Side-chain replacements in a minibinder against an HNH domain-containing protein

The target is an HNH domain-containing protein from Acidobacteriota.

Target sequence: MPYKDAETQKAYLRAYDREYYKKNRERLLEKQKEKNKRYLEKVGAWLNELKKGLSCSRCSESHPATLQFHHRDPNEKEFSVSMFRRGKYSKERILAEIAKCEVICANCHAKEHWGYLYE

Starting binder sequence: DEDLYEELKEFLREVGRRFREHGRVPRDIVEFLEELLESNEFVLAFADEEERRKIEEIISRLEALLRAIRAAQ

This is the structural model for those sequences.
Amino acid sequence: MPYKDAETQKAYLRAYDREYYKKNRERLLEKQKEKNKRYLEKVGAWLNELKKGLSCSRCSESHPATLQFHHRDPNEKEFSVSMFRRGKYSKERILAEIAKCEVICANCHAKEHWGYLYE
Amino acid sequence: DEDLYEELKEFLREVGRRFREHGRVPRDIVEFLEELLESNEFVLAFADEEERRKIEEIISRLEALLRAIRAAQ
Repeated sequence: MPYKDAETQKAYLRAYDREYYKKNRERLLEKQKEKNKRYLEKVGAWLNELKKGLSCSRCSESHPATLQFHHRDPNEKEFSVSMFRRGKYSKERILAEIAKCEVICANCHAKEHWGYLYE
Repeated sequence: DEDLYEELKEFLREVGRRFREHGRVPRDIVEFLEELLESNEFVLAFADEEERRKIEEIISRLEALLRAIRAAQ
């Protein structure tokens, strides 16, 4: 006959619950990680769409692929531009940080950098 | 996507049932629930109208469950 004392029953129930938790935790964690990854891709797409309404502040270039954000004042920076696509920041926080930036195209940036280094 | 929300709802229901039955939830499971909450709060920020409601339901269930566990432990 199965043993019925309260301590043996509690031990059985704890082992059963532990197996349920272990199995489901591992499976759900993996699925949640995949969803987080898909949402980071949505952040990137949203940022790309945002760029379509922007243009270089120094020339007529407006193609989103060339446009970069650069902080006007390093003292106002809360997080780096590189974290827009990789950090888990809200849309509102990213927009607030973008507002601190000048938008310039890759060519104008490269020309400025050359001047800084060699002129 | 839709499978995950239904699976999360089922998991949270089962955690709640076992919590009511046994009076406790293991610490690593509490930590997992907190991680799920953080992840879904991030996902909510970029969700469209339809997915937003599903994510808000998951967040609501997580918050209620964590609140109950913390009050008892």

All structures and outcomes here are computed predictions rather than measurements, so real binding may differ.

1. Q: Binder F46, in helix 2, rests against target Y39, V43, W46 and K91. What does F46W do? A: The mutant is a better predicted binder than the start and becomes the working design. Tryptophan keeps those contacts, reaches target S90 and I94, and hydrogen-bonds to the backbone of target Y89. Its broader ring and its NH donor, which phenylalanine lacks, probably both help.

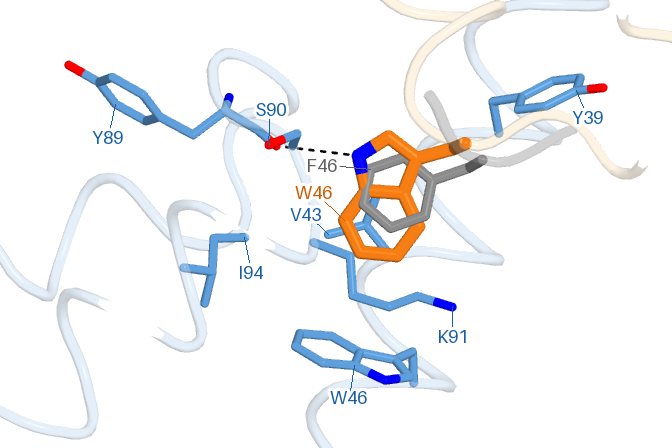
F46W among target Y39, V43, W46 and Y89, with the old side chain gray, the new one orange and target residues blue. Throughout, dashed lines are the polar contacts of just the one model drawn; the text counts only contacts that most of the models share.

2. Q: In helix 1, binder L8 leans on target L28. How does L8N fare? A: It scores level with the working design and is not kept. Asparagine only grazes target L28 and Q32, and binder Y5 leaves target K35. New contacts elsewhere, including binder F11 with target Y21, may compensate.

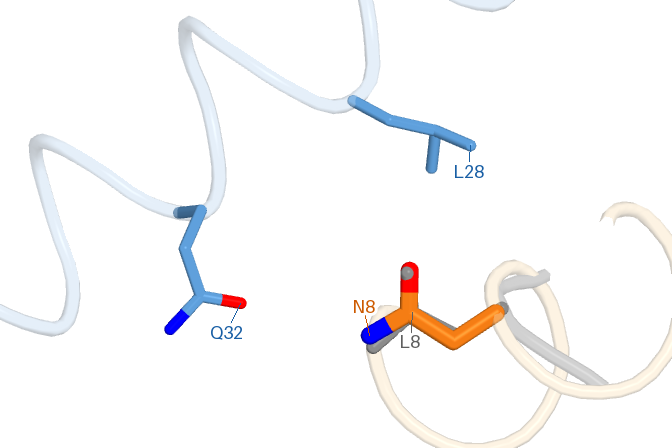
L8N beside target L28 and Q32.

3. Q: In binder helix 2, D28 skims target R25, F42 meets target N36, Y39, L40, V43 and G87, and W46 lies between target Y39 and K91. What follows from D28S, F42H and W46H together? A: The mutant scores below the working design. Binder S28 remains peripheral and H42 merely brushes target G87. Binder H46 keeps the bond to target Y89 but otherwise rests only on target V43 and G87. The smaller, polar rings probably cover this hydrophobic patch poorly, though no replacement is isolated.

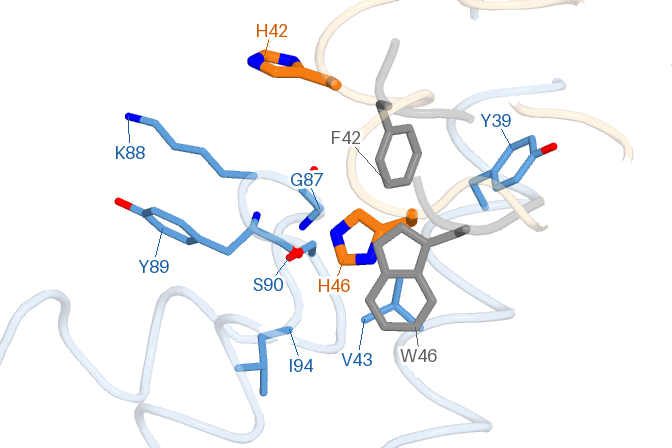
W46H and F42H near target Y39, V43, G87 and Y89.

4. Q: Binder loop residue R24 has no lasting target contact, while in helix 2, D28 grazes target R25 and V43 touches target K35 and Y39. What comes of R24Y, D28E and V43I? A: This is a better predicted binder, and all three replacements join F46W in the working design. Binder Y24 reaches target R14, E28 and I43 keep their predecessors' partners, and binder S39 gains a hydrogen bond to target K88. Added nonpolar surface and less positive charge near a basic target may help, but the credit cannot be divided.

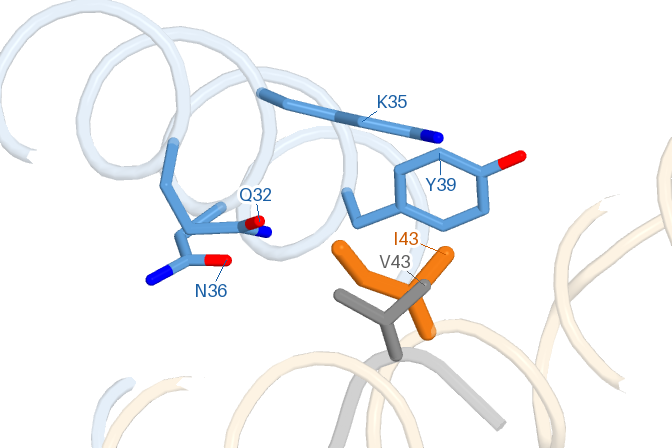
V43I beside target K35, N36 and Y39.

5. Q: Binder I55, in helix 3, hardly reaches target K35. How does I55F compare? A: The prediction is about the same, and the working design stands. The ring lies against target K35, but binder W46 loses a backbone hydrogen bond to target K42. Covering more of a flexible lysine may be worth little.

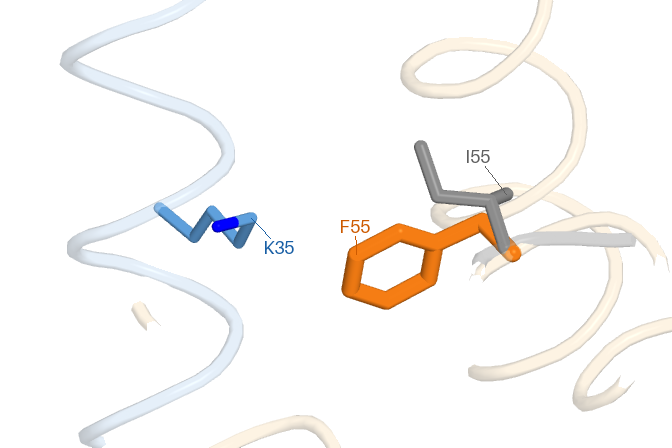
I55F next to target K35.

6. Q: Binder F11, in helix 1, spans target Y20, N24 and L28. What is the effect of F11L? A: The result is a poorer predicted binder. Leucine retains only target L28, which binder L8 and F32 no longer touch. The aromatic ring's reach toward target Y20 probably matters.

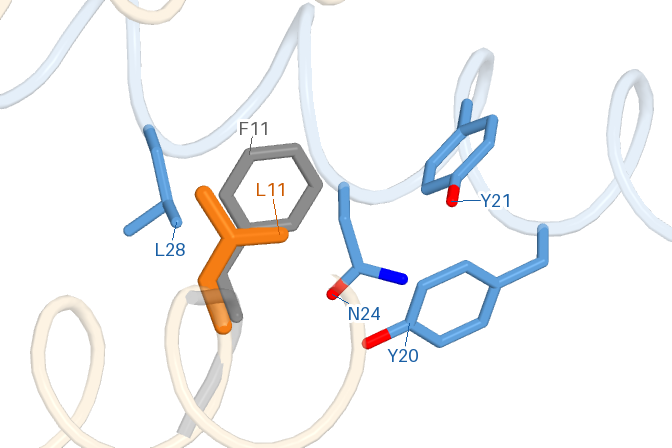
F11L facing target Y20, N24 and L28.

7. Q: What if F11M replaces the same binder ring, which bridges target Y20, N24 and L28? A: The mutant scores below the working design. Methionine also contacts only target L28. Together with the leucine result, this suggests that the site favors a broad, flat ring over hydrophobicity alone.

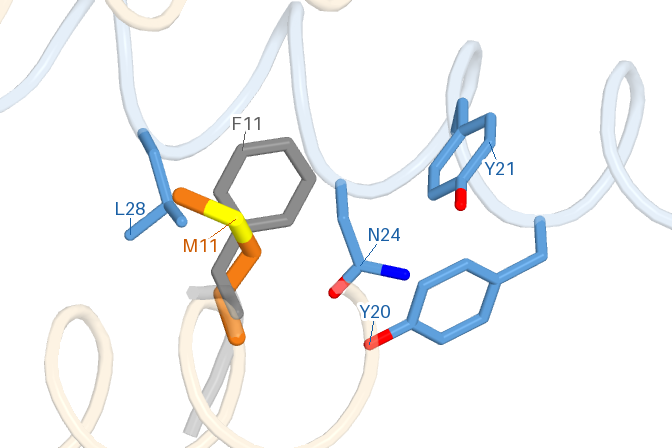
F11M facing target Y20, N24 and L28.

8. Q: Binder H22, in helix 1, touches target L13 and hydrogen-bonds to target D17. Where does H22T land? A: It scores alongside the working design and is not adopted. Threonine keeps target L13 and exchanges target D17 for contact and a backbone hydrogen bond with target R14, plausibly an even trade.

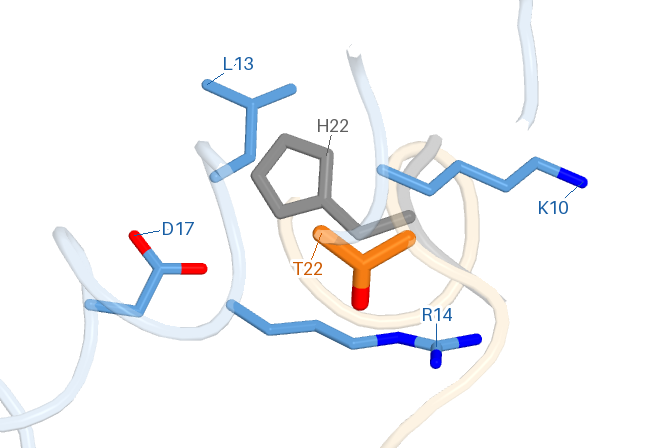
H22T near target L13, R14 and D17.

9. Q: Binder H22 meets target L13 and D17, binder I43 meets target K35 and Y39, and binder W46 bonds to target K42 and Y89. What do H22R, I43Q and W46F do together? A: They give a far poorer predicted binder. Arginine forms a salt bridge with target D17 and glutamine a hydrogen bond with target N36, but phenylalanine loses both of tryptophan's bonds. That loss and a polar amide against target Y39 may outweigh the gains, though the contributions are not separated here.

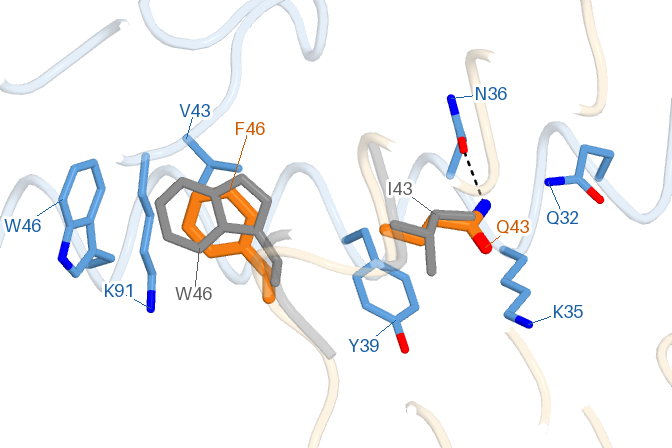
W46F and I43Q among target N36, Y39, V43 and W46.

10. Q: Binder E7 (helix 1) pairs with target R27 and K31, binder F32 (helix 2) covers target R25, L28 and L29, and binder E51 (helix 3) bonds to target K35 and Y39. How do E7D, F32I and E51S fare? A: The mutant roughly ties with the working design and is set aside. Aspartate retains only the salt bridge to target K31, isoleucine loses target L28, and serine scarcely reaches target Y39. The contacts do not explain why these losses are tolerated.

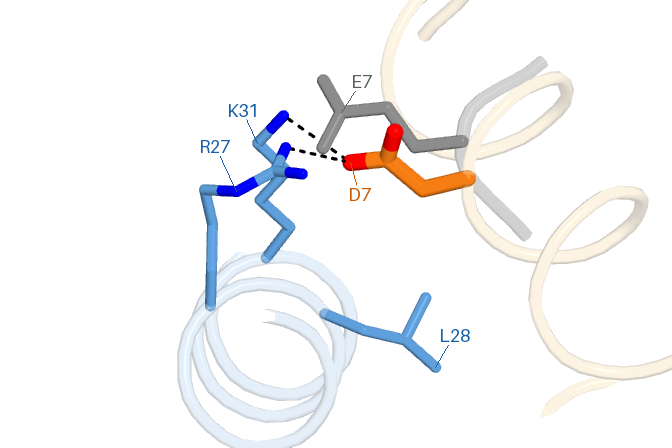
E7D near target R27, L28 and K31.

11. Q: Binder E7 forms salt bridges with target R27 and K31. What happens with E7I? A: Predicted binding is essentially unchanged, and glutamate stays. Isoleucine lies along target R27, L28 and K31, so nonpolar contact may substitute for the charge pairing.

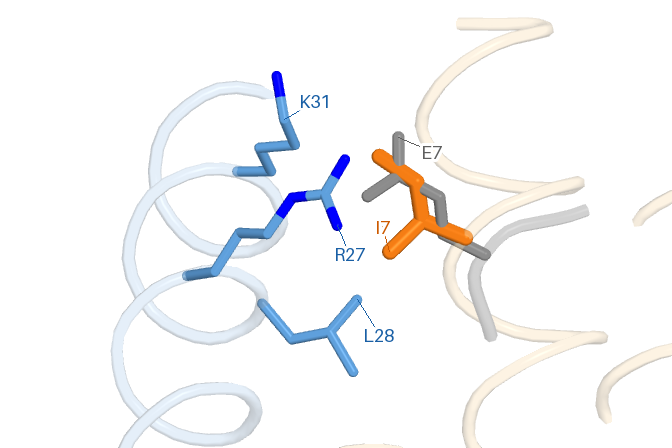
E7I near target R27, L28 and K31.

12. Q: Binder W46 nestles among target Y39, V43, W46, S90 and K91 and bonds to target K42 and Y89. How does W46Y compare? A: It scores below the working design. Tyrosine hydrogen-bonds to the backbone of target Y89 and K91 but loses target W46 and K42. A donor apparently cannot make up for the smaller ring.

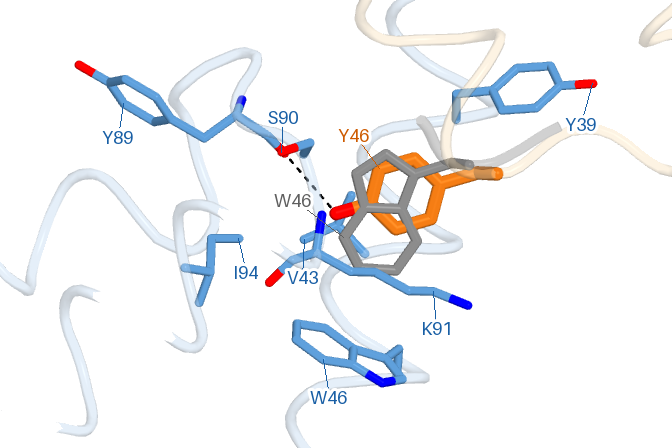
W46Y among target Y39, W46, Y89 and K91.

13. Q: Binder E28, in helix 2, only brushes target R25. What does reverting it with E28D do? A: The two designs score about equally, and E28 remains. Aspartate is just as marginal, and binder S39 loses its bond to target K88. Neither that bond nor the longer acid seems central to the gain in mutant 4.

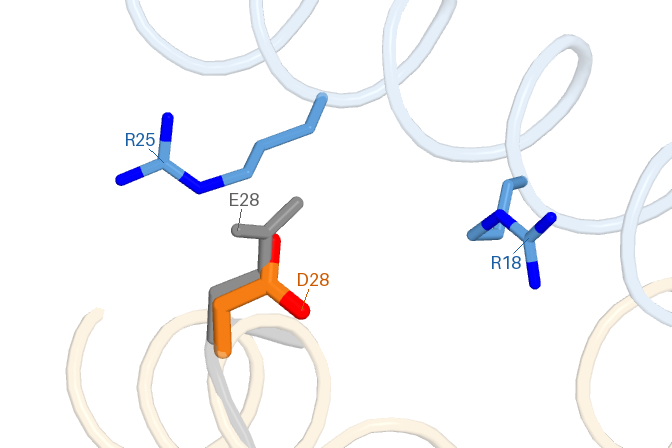
E28D near target R18 and R25.

14. Q: Binder E28 and I55 lightly touch target R25 and K35, respectively, while binder F32 covers target R25, L28 and L29. What follows from E28K, F32L and I55V? A: The mutant scores on a par with the working design, which is retained. Lysine puts a like charge near target R25, leucine loses target L28, and valine makes no lasting contact. These positions appear permissive, although offsetting effects are possible.

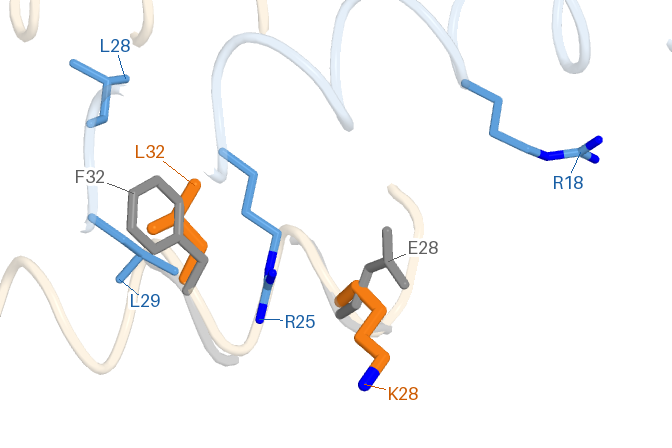
F32L and E28K near target R25, L28 and L29.

15. Q: Binder S39, in helix 2, touches target Q32 and hydrogen-bonds to target N36 and K88. What does S39Y do? A: It makes a poorer predicted binder. Tyrosine spreads over target Q32, K33 and N36, with a backbone bond to the last, while binder positions 39 and 42 both lose target K88. A bulky side chain probably disturbs a close fit that serine allows.

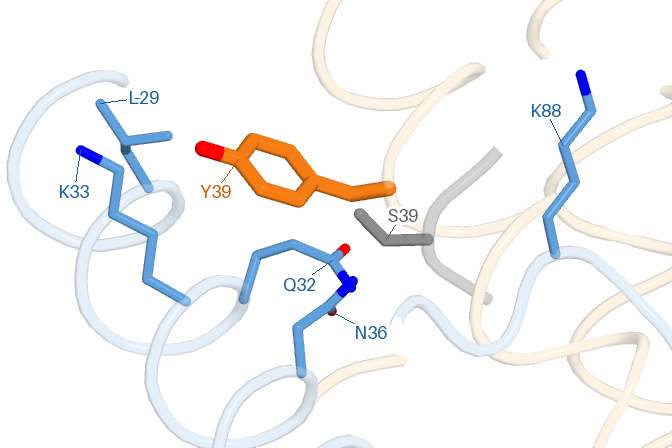
S39Y among target Q32, K33, N36 and K88.

16. Q: In binder helix 2, I29 contacts target Y21 and R25, and I43 contacts target K35 and Y39; binder A47, in the following loop, grazes target Y39. How do I29V, I43F and A47L fare? A: The mutant scores far below the working design. Valine loses target R25, leucine meets target Y39, and phenylalanine reaches target N36, Y39, L40, V43 and G87. Binder L36 also leaves target Q32. The added bulk may shift helix 2, but no single replacement can be blamed.

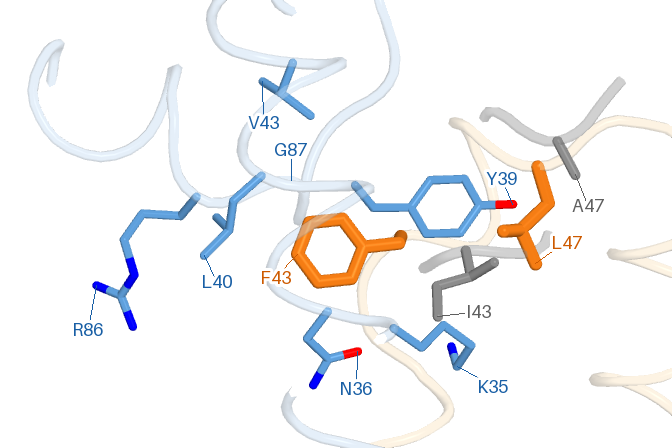
I43F and A47L near target N36, Y39, L40 and G87.

17. Q: Binder D1, at the N terminus, has only glancing contact with target K35 and R38. What about D1E? A: It scores much like the working design and is not carried forward. Glutamate finds no steady partner, suggesting that this terminus contributes little.

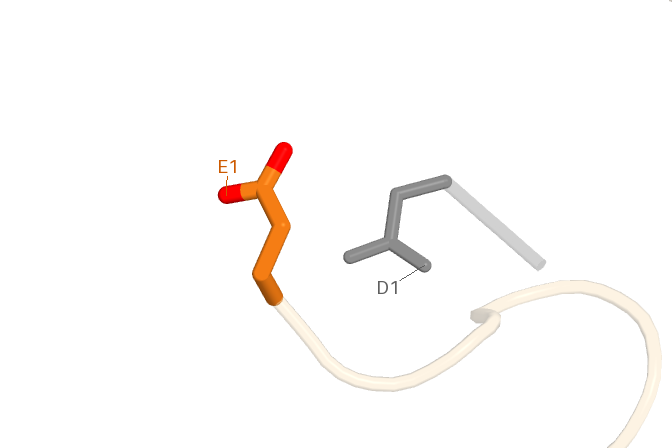
D1E, with the old binder laid onto the new pose and no target residue close enough to draw.

18. Q: Along binder helix 2, E28 skims target R25, I29 touches target Y21 and R25, and S39 bonds to target N36 and K88. What comes of E28Y, I29L and S39K? A: The combination is a poorer predicted binder. Tyrosine rests on target R25 and bonds to the backbone of target R18, while leucine keeps only target Y21. Lysine contacts target Q32 and N36 but loses target K88. The resemblance to S39Y points to bulk at binder position 39, though the other replacements may contribute.

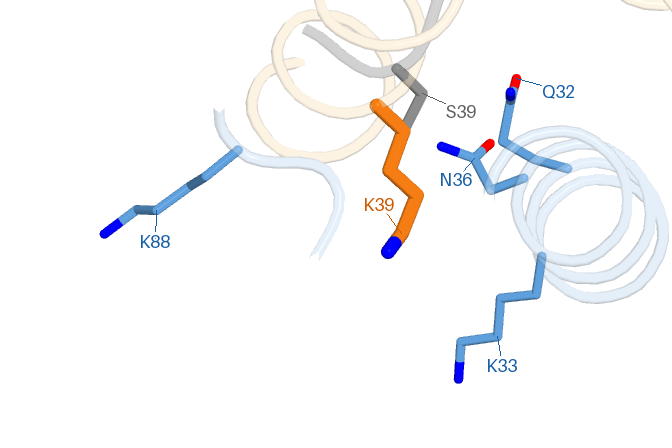
S39K among target Q32, N36 and K88.

19. Q: Binder W46 covers the patch around target Y39, V43 and W46 and bonds to target K42 and Y89. What does W46F do alone? A: This mutant scores below the working design. Phenylalanine keeps the same packing partners but loses both hydrogen bonds. Alongside W46Y, this suggests that tryptophan's advantage lies in combining a large ring with a donor.

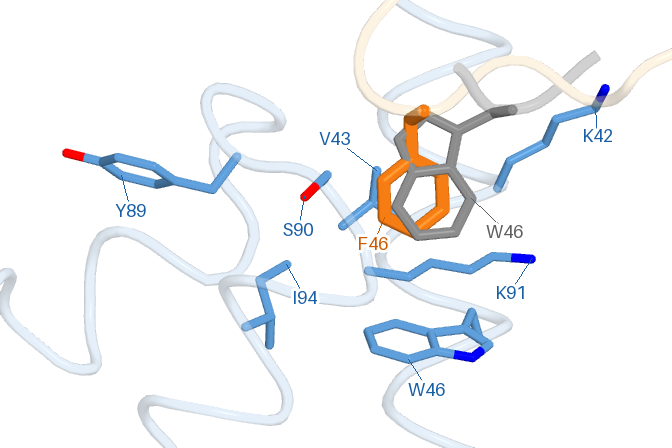
W46F among target K42, V43, W46 and Y89.

The best design overall is mutant 4, which carries R24Y, D28E, V43I and F46W. It is a far better predicted binder than the start, and its interface is modelled with confidence.

Final binder sequence: DEDLYEELKEFLREVGRRFREHGYVPREIVEFLEELLESNEFILAWADEEERRKIEEIISRLEALLRAIRAAQ

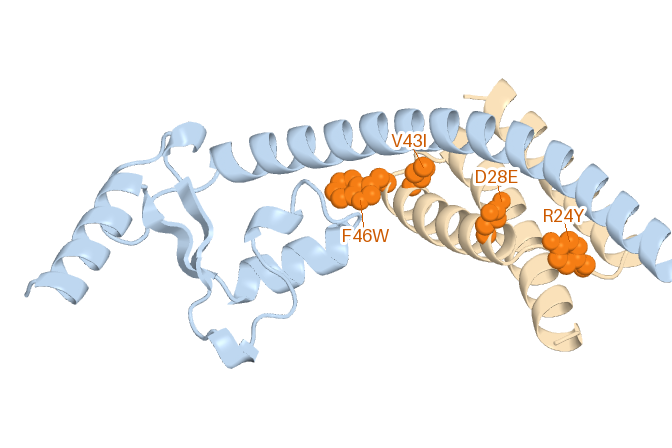
The final complex, with the target pale blue, the binder pale orange and the side chains that differ from the start as orange spheres.

For this target, the predictions favor two aromatic anchors on the binder: tryptophan at 46, covering the hydrophobic patch and bonding to the backbone of target Y89, and phenylalanine at 11, spanning target Y20 to L28. They also favor a small polar serine at binder 39. Evidence from combined replacements supports binder Y24, an aromatic F42 and a medium-sized aliphatic I43.

Binder positions 1, 7, 8, 22, 28, 32, 51 and 55 each accept some change, even at the cost of salt bridges. The changes to avoid are smaller rings at binder 46, aliphatic side chains at 11, bulk at 39 and, less certainly, polar or aromatic residues at 43.